Biochemist: The starting design is a nanobody against the UPF0235 protein Desaf_3000 from Desulfovibrionaceae.

Target: MKRSSATSAASALPGCVISIEPGVWRLNIWVQPGANRNEPVGLYQDCCKIKLSAPPVDNKANKALVVYIAGLLGLRKNQVLLENGLTSRRKSLLIHSATEPKWSAVMMD

Starting nanobody: QVQLQESGGGLVQAGGSLRLSCAASGSISEPALMTWYRQAPGKQREWVATMFITGTIYYASSVEGRFTLSRDNAKNTVYLQMNSLKPEDTAVYYCNLRQQFGSYWGQGTQVTVSS

Predicted complex (target, then binder):
């Protein structure tokens, strides 16, 4: 008889993603601002490197990142929380979702 | 700013029950996660249970079936009903509220379960 844990056909998490608790993950981001368009560029150390085109104004860049990541993962923006890095290129986002996001969307390509 | 106040802790015999409350006050706009953690002396903080704004609830395996989260939106309060308590549940219990830009902690409430 198959155990209930067998329903977790879990894929390995990318180096930029850590499972925190059920339905909650931390996504570490390295932001490269001033790009022509928003795009993920792959791993940089323990972060997913993300190019952003948003202007270099305080909260506008952070809001743009939250909206962009939510869009890539197919989530509403209130499912993406900026945990740390308000003024840093290195940012930690908490992602909460009843269904595990497709993390490939925040990786390169 | 948001202030969180835990209450309802105390001393109880094994097999007993307690109900913890986490009351939030201040400028609460979009709470995303309400979480209980606990920390026993000399141990790392342990996740207990999380409620999403949508009402979805997850429990740690060590408490599932014994603990129940609920909320009263009119009072901005989350409750942790703890039944069938064991000495291993002895800890300071902390609530945490996370918003899109902000995370807030209470000061904790002590729960002691005697054998």

Numbering runs sequentially along each chain, without an antibody scheme. How does the nanobody sit?

Structural biologist: It lies across several target strands and their loops. Its Tyr37, Trp47 and Thr50 hydrogen-bond to target Glu21, while CDR1 and CDR2 cover target Val24, Leu81 and His96. In CDR3, Gln100 pairs backbone to backbone with target Leu82. All structures and outcomes here are computed, and none has been confirmed by experiment.

Biochemist: What happens with Tyr58→His in CDR2 and Arg98→Ser in CDR3?

Structural biologist: Predicted binding is much weaker, with no reliable pose. Tyr58 ordinarily rests on target Pro22 and Gly23 and hydrogen-bonds to the Ala98 backbone, while Arg98 lies against target Leu94. Both replacements shorten the side chain, so either could forfeit packing.

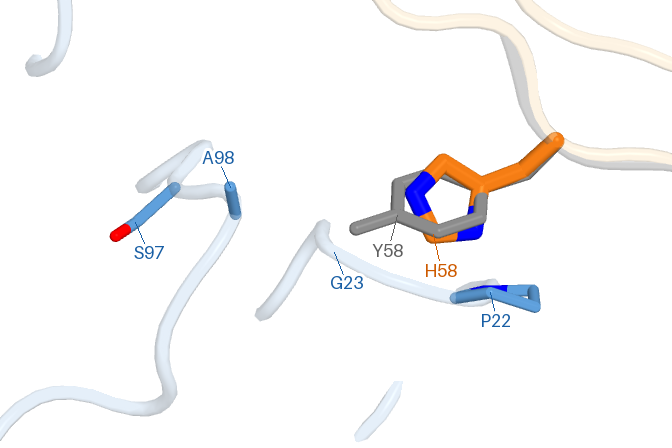
Tyr58→His is overlaid on the earlier pose near target Pro22, Gly23 and Ala98, with the old side chain gray, the new orange and the target blue. Here and below, any dashes link polar atoms that lie close in one sampled model; the description keeps to bonds found in a majority of the models.

Biochemist: And Thr35→His in CDR1 with Tyr58→Phe?

Structural biologist: This mutant is also predicted to bind much more weakly, and its placement is uncertain. Phenylalanine lacks the hydroxyl for bonding to target Ala98, and histidine adds bulk where Thr35 only grazes target Glu21.

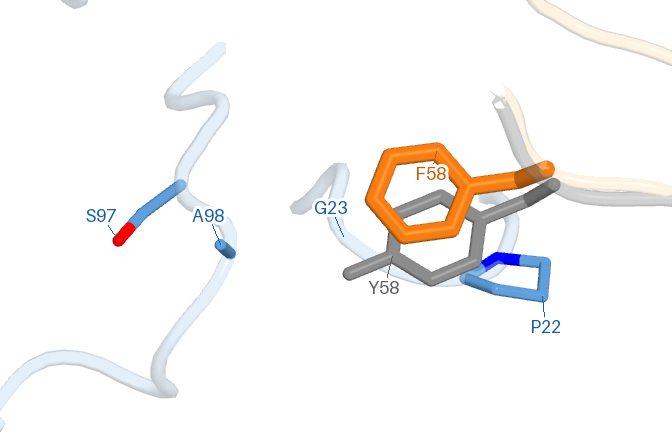
Tyr58→Phe is overlaid on the earlier pose beside target Pro22, Gly23 and Ala98.

Biochemist: Suppose Tyr58→Phe comes with Thr35→Glu instead?

Structural biologist: Predicted binding again falls far below the start, without a trustworthy pose. A carboxylate beside target Glu21 could be repelled, but both mutants share Phe58, so position 35 cannot be singled out.

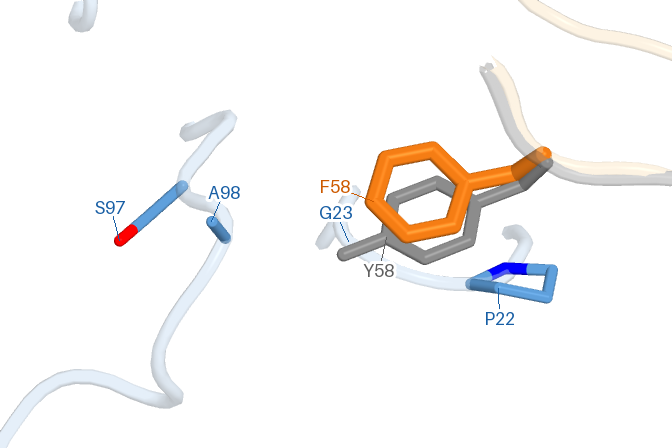
Tyr58→Phe is shown near target Pro22, Ser97 and Ala98, using the earlier pose.

Biochemist: What about Thr50→Tyr in CDR2, with Gln99→Val and Phe101→Leu in CDR3?

Structural biologist: They give much weaker predicted binding and no settled arrangement. Tyrosine may be too large to reproduce Thr50's bond to target Glu21, and leucine offers less surface than Phe101 does to target Lys63 and Leu82. Gln99 only brushes target Leu81.

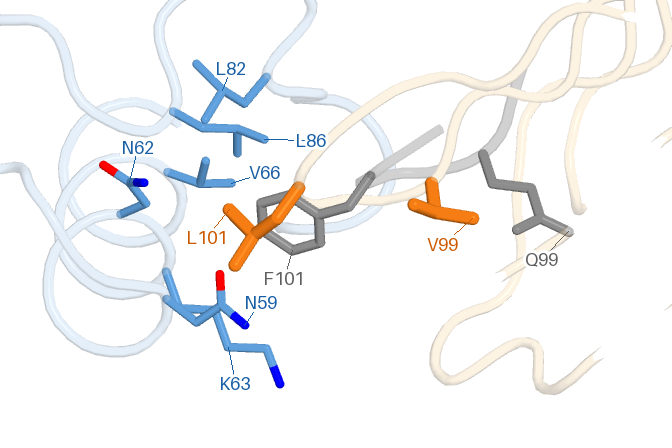
Phe101→Leu and Gln99→Val appear with target Lys63, Val66 and Leu82.

Biochemist: How do Thr50→Asn, Tyr58→Asn and Arg98→Phe fare?

Structural biologist: Predicted binding is far weaker, and the complex is poorly defined. Asn50 can still donate hydrogen bonds, but Asn58 gives up the ring on target Pro22, and Phe98 puts a rigid ring where flexible arginine meets target Leu94. Their effects are inseparable.

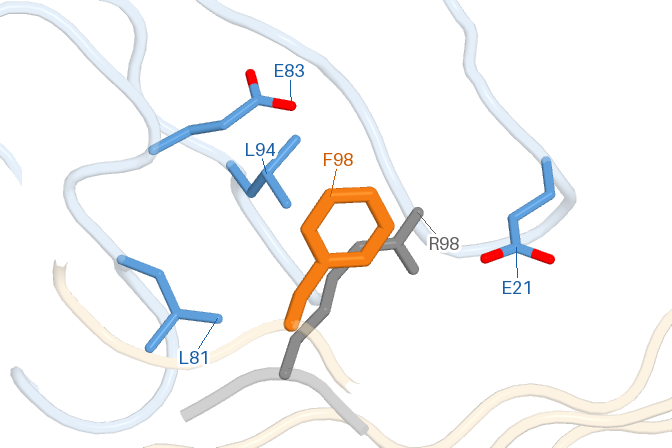
Arg98→Phe is drawn among target Glu21, Leu81, Glu83 and Leu94.

Biochemist: And Thr50→Ala, Arg98→Lys and Gln100→Glu?

Structural biologist: The mutant has much weaker predicted binding and no dependable pose. Lysine preserves the charge, but alanine cannot offer Thr50's hydroxyl to target Glu21. Glutamate also lacks the amide with which Gln100 can donate to the backbone of target Lys77 and Val80.

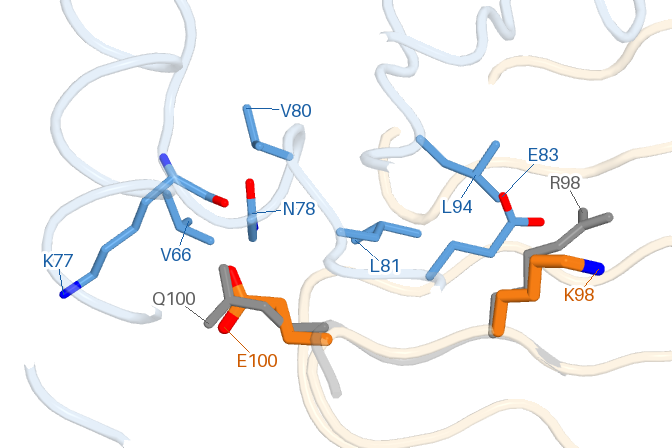
Gln100→Glu and Arg98→Lys are overlaid on the earlier pose near target Lys77, Val80 and Leu94.

Biochemist: What if Arg98→Lys accompanies Thr50→Phe and Phe52→Arg in CDR2?

Structural biologist: Binding is predicted to be far weaker, with the placement unresolved. Phe50 removes a hydrogen-bond partner of target Glu21. Arg52 brings charge where a ring covered target Gly23, Val24, His96 and Ser97, which may suit that patch poorly.

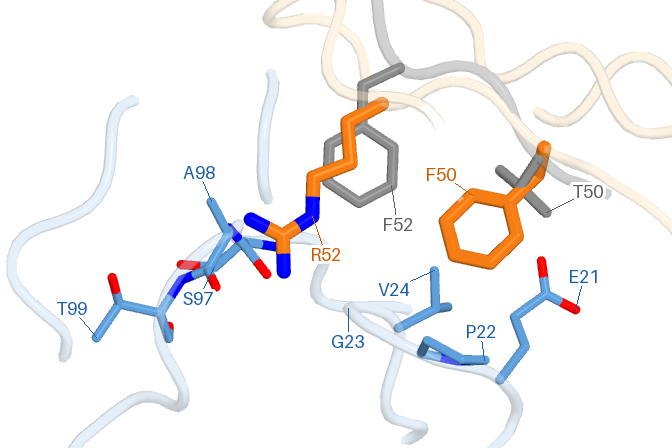
Phe52→Arg and Thr50→Phe are set on the earlier pose beside target Glu21, Val24 and Ser97.

Biochemist: What comes of Leu33→His in CDR1, Phe52→Tyr and Gln100→Phe?

Structural biologist: Much weaker predicted binding, again without a credible pose. Leu33 nestles against target Val24, Leu81 and His96, so the first two replacements add polarity around a fairly greasy patch. Phe100 loses glutamine's side-chain hydrogen bonding. Any could contribute.

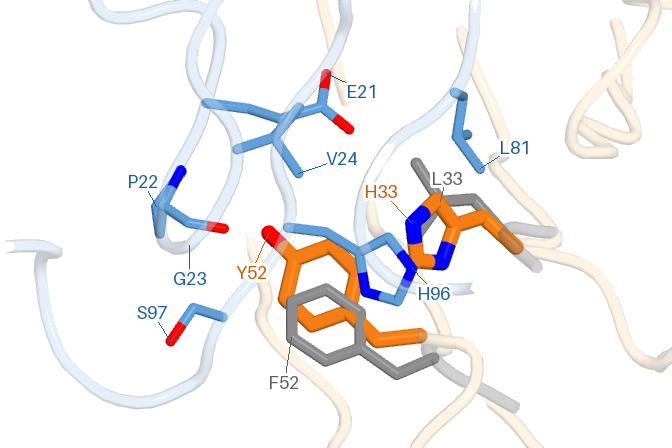
Phe52→Tyr and Leu33→His are overlaid on the earlier pose with target Val24, Leu81 and His96.

Biochemist: And Arg98→Phe with Gln100→Leu?

Structural biologist: Predicted binding drops sharply from the start, and no clear pose emerges. Both make CDR3 more hydrophobic near target Leu94 and Leu81, but leucine cannot replace glutamine's bonds to the target backbone. Adding grease here is apparently not enough.

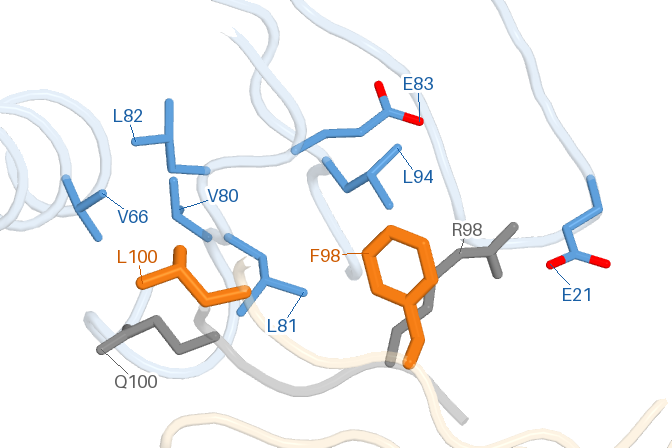
Gln100→Leu and Arg98→Phe appear with target Val80, Leu81 and Leu94.

Biochemist: What about Ala32→Leu and Leu33→Ile in CDR1, with Phe52→Leu?

Structural biologist: Predicted binding is much stronger, making this the best design so far, and all three carry forward. Leu32 keeps alanine's contact with target Leu81 and reaches Asn78. Ile33 retains target Val24, Leu81 and His96, while Leu52's packing narrows to His96. Nanobody Thr35 gains a hydrogen bond to target Glu21, although Tyr58 loses its bond to target Ala98. These aliphatic side chains may seat the loops better, but none earns individual credit.

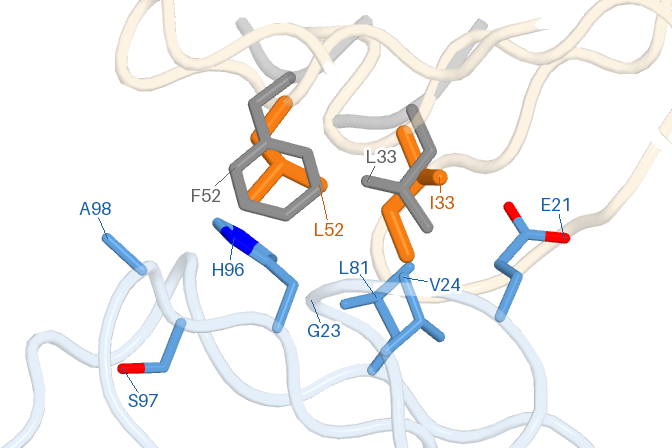
Phe52→Leu and Leu33→Ile are shown against target Val24, Leu81 and His96.

Biochemist: On that background, what do Gln100→Asp and Ser103→Asn in CDR3 do?

Structural biologist: They make predicted binding much weaker. Asp100 bonds to the backbone of target Leu82, but glutamine's bonds to Lys77 and Val80 disappear. Asn103 merely skims target Glu83, where serine had no steady contact. The nanobody shifts, taking Leu32 off target Asn78 and Leu81, and new packing by its Pro31 and Phe101 apparently fails to compensate.

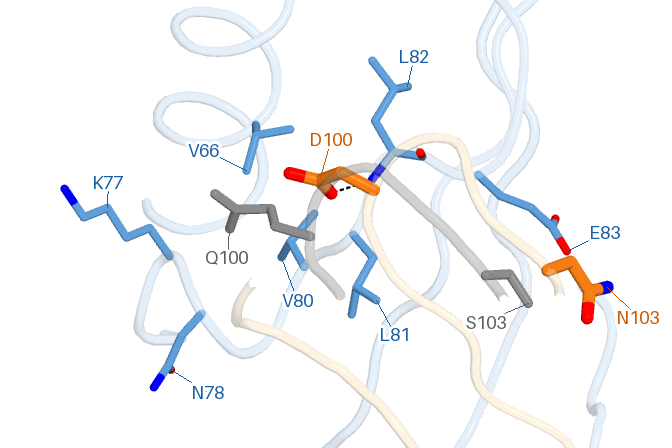
Gln100→Asp and Ser103→Asn appear with target Lys77, Val80, Leu82 and Glu83.

Biochemist: And Ile57→Thr and Tyr58→Leu in CDR2, with Gln100→Asn?

Structural biologist: This mutant's predicted binding is weaker than that of the best design so far. Position 57 has no steady contact either way, and Leu58 hardly reaches target Pro22 and Gly23. Asn100 bonds to target Leu82 but loses Lys77 and Val80, perhaps because it is shorter. The pose moves, with nanobody Pro31 replacing Leu32 on target Asn78 and Leu81.

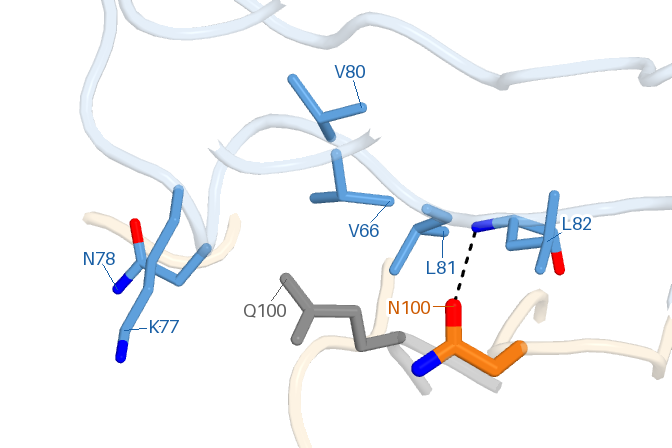
Gln100→Asn is drawn near target Lys77, Val80 and Leu82.

Biochemist: What of Glu30→Tyr in CDR1, with Ile53→Lys and Thr54→Tyr in CDR2?

Structural biologist: Predicted binding is far weaker. Tyr30 loses a faint contact with target Asn78, and Lys53 stays as peripheral as isoleucine. Thr54 scarcely met target His96, whereas Tyr54 packs against Arg76 and Asn78 and hydrogen-bonds to the latter. The contacts don't explain the decline.

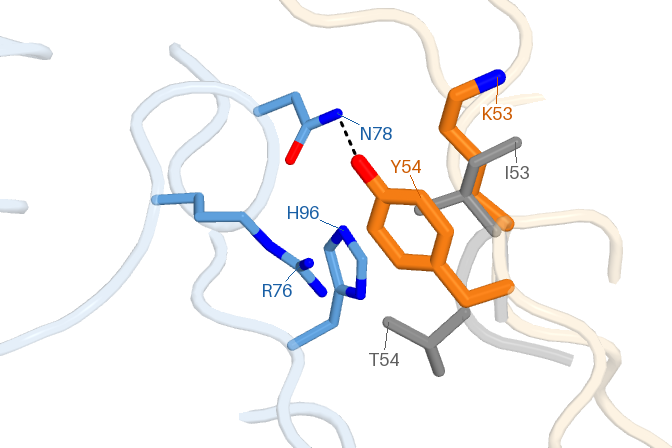
Thr54→Tyr and Ile53→Lys are shown with target Arg76, Asn78 and His96.

Biochemist: How does Thr50→Asn pair with Gln100→Asp?

Structural biologist: Together they give much weaker predicted binding. Asn50 keeps the bond to target Glu21 and adds one to the Pro22 backbone, but Asp100 again gives up target Lys77 and Val80. Nanobody Leu32 and Ile33 both leave target Leu81 as Pro31 moves in. Those losses may outweigh the gains.

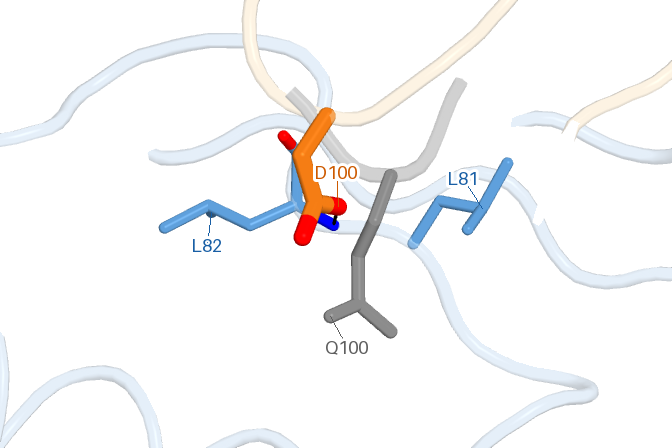
Gln100→Asp is shown by target Leu81 and Leu82, with the old binder laid onto the new pose.

Biochemist: And Leu32→Phe, Thr54→Pro and Gln100→Glu?

Structural biologist: Predicted binding weakens greatly, leaving no reliable pose. Phenylalanine may crowd leucine's place against target Asn78 and Leu81, proline restricts the CDR2 backbone, and glutamate removes the donor to target Lys77 and Val80. Which matters most is unclear.

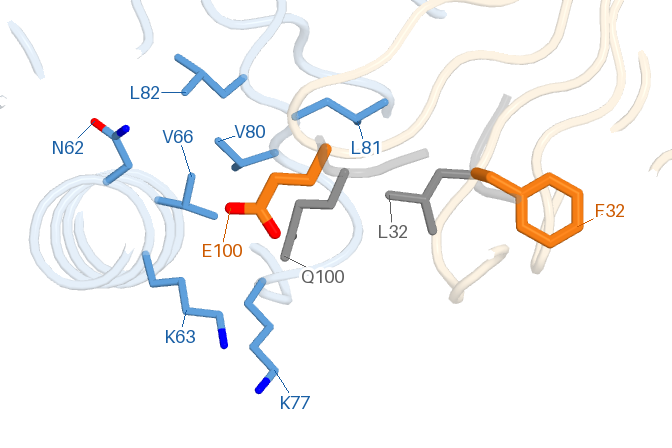
Gln100→Glu and Leu32→Phe are overlaid on the earlier pose near target Lys77, Val80 and Leu81.

Biochemist: What happens with Ile53→Gly and Tyr58→Leu?

Structural biologist: Predicted binding is stronger, so both stay in the best design so far. Isoleucine only grazed target Asn78 and His96, whereas the Gly53 backbone hydrogen-bonds to His96. Leu58 largely relinquishes target Pro22 and Gly23. The nanobody shifts: Leu52 gains target Ser97, Pro31 takes over Asn78 and Leu81 from Leu32, and Ile33 leaves Leu81. Glycine may let CDR2 approach more closely, though its effect isn't isolated.

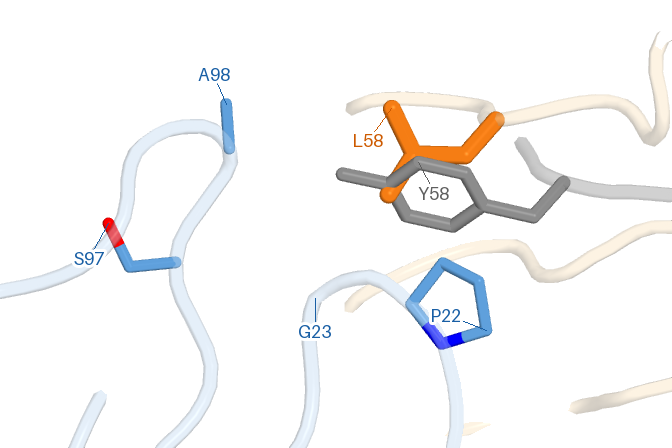
Tyr58→Leu appears beside target Pro22, Gly23, Ser97 and Ala98.

Biochemist: From there, what about Thr35→Arg, Leu52→Tyr and Phe101→Ile?

Structural biologist: The mutant is predicted to bind far more weakly, with no convincing placement. Arginine could complement target Glu21 but may not fit where Thr35 bonds to it. Tyrosine enlarges the side chain against target His96 and Ser97, and isoleucine removes the ring covering target Leu82, Glu83 and Leu86.

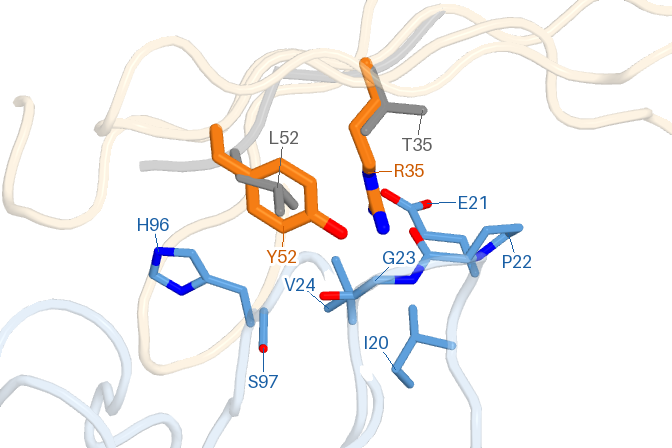
Leu52→Tyr and Thr35→Arg are overlaid on the earlier pose near target Glu21, His96 and Ser97.

Biochemist: And Thr50→Asn, Gln100→Asp and Ser103→Asn together?

Structural biologist: Predicted binding becomes stronger, and all three join the best design so far. Asn50 keeps target Glu21 and adds a bond to the Pro22 backbone. Asp100 hydrogen-bonds to the backbone of target Leu82, Ile33 regains target Leu81, and position 103 has no steady contact before or after. These replacements featured in weaker mutants earlier, but in this background Gln100 only packs against Leu82. With its bonds to target Lys77 and Val80 already gone, replacing it probably costs less.

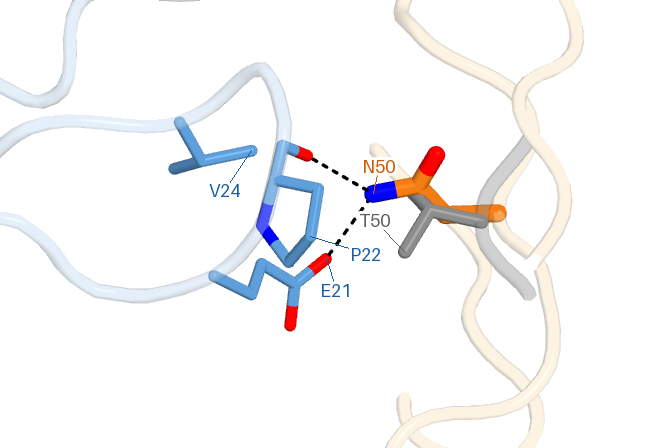
Thr50→Asn is shown with target Glu21, Pro22 and Val24.

Biochemist: What do Ile33→Thr in CDR1 and Thr54→Leu and Thr56→Lys in CDR2 do?

Structural biologist: They leave predicted binding much weaker and the pose undetermined. Threonine offers less hydrophobic surface than Ile33 to target Val24, Leu81 and His96. Leucine adds bulk where Thr54 rests on target Gln79, and lysine adds charge where Thr56 brushes target Ala98. The blame can't be apportioned.

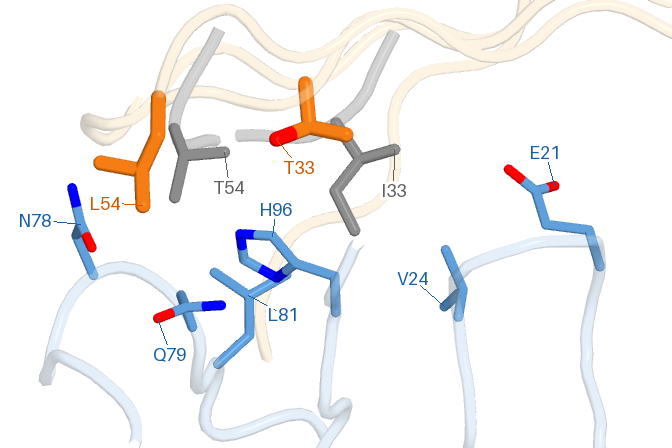
Ile33→Thr and Thr54→Leu are overlaid on the earlier pose near target Val24, Gln79, Leu81 and His96.

Biochemist: Which design comes out best overall?

Structural biologist: The one carrying Ala32→Leu, Leu33→Ile, Thr50→Asn, Phe52→Leu, Ile53→Gly, Tyr58→Leu, Gln100→Asp and Ser103→Asn. Its modelled interface is confident, and its predicted binding is much stronger than the start's.

Final nanobody: QVQLQESGGGLVQAGGSLRLSCAASGSISEPLIMTWYRQAPGKQREWVANMLGTGTILYASSVEGRFTLSRDNAKNTVYLQMNSLKPEDTAVYYCNLRQDFGNYWGQGTQVTVSS

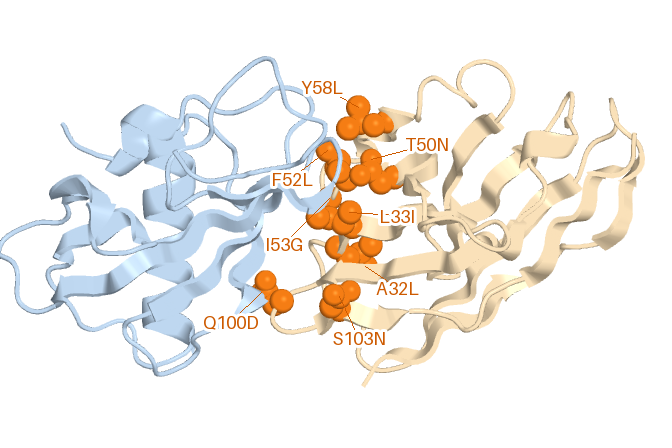
The final complex shows the target in pale blue and the binder in pale orange, with side chains that differ from the start as orange spheres.

Biochemist: What does this target want from a binder?

Structural biologist: The predictions favor hydrogen-bond donors around target Glu21, supplied by nanobody Thr35, Tyr37 and Asn50, with Trp47 packing alongside. They favor hydrophobic cover for target Val24, Leu81 and His96 from nanobody Pro31, Ile33 and Leu52, with Gly53 presenting its backbone to His96. In CDR3, Arg98 lies on target Leu94, while Phe101 pairs with the Leu82 backbone and covers neighboring residues. Position 100 suits a polar side chain matched to the pose: glutamine while it reaches target Lys77 and Val80, aspartate in the final setting.

They disfavor combinations with large or charged residues at nanobody position 35, aromatics at 50, polar groups at 33 or 52, or replacements of Arg98 or Phe101. Because every mutant changes several residues, those cautions apply to the combinations more firmly than to any single replacement.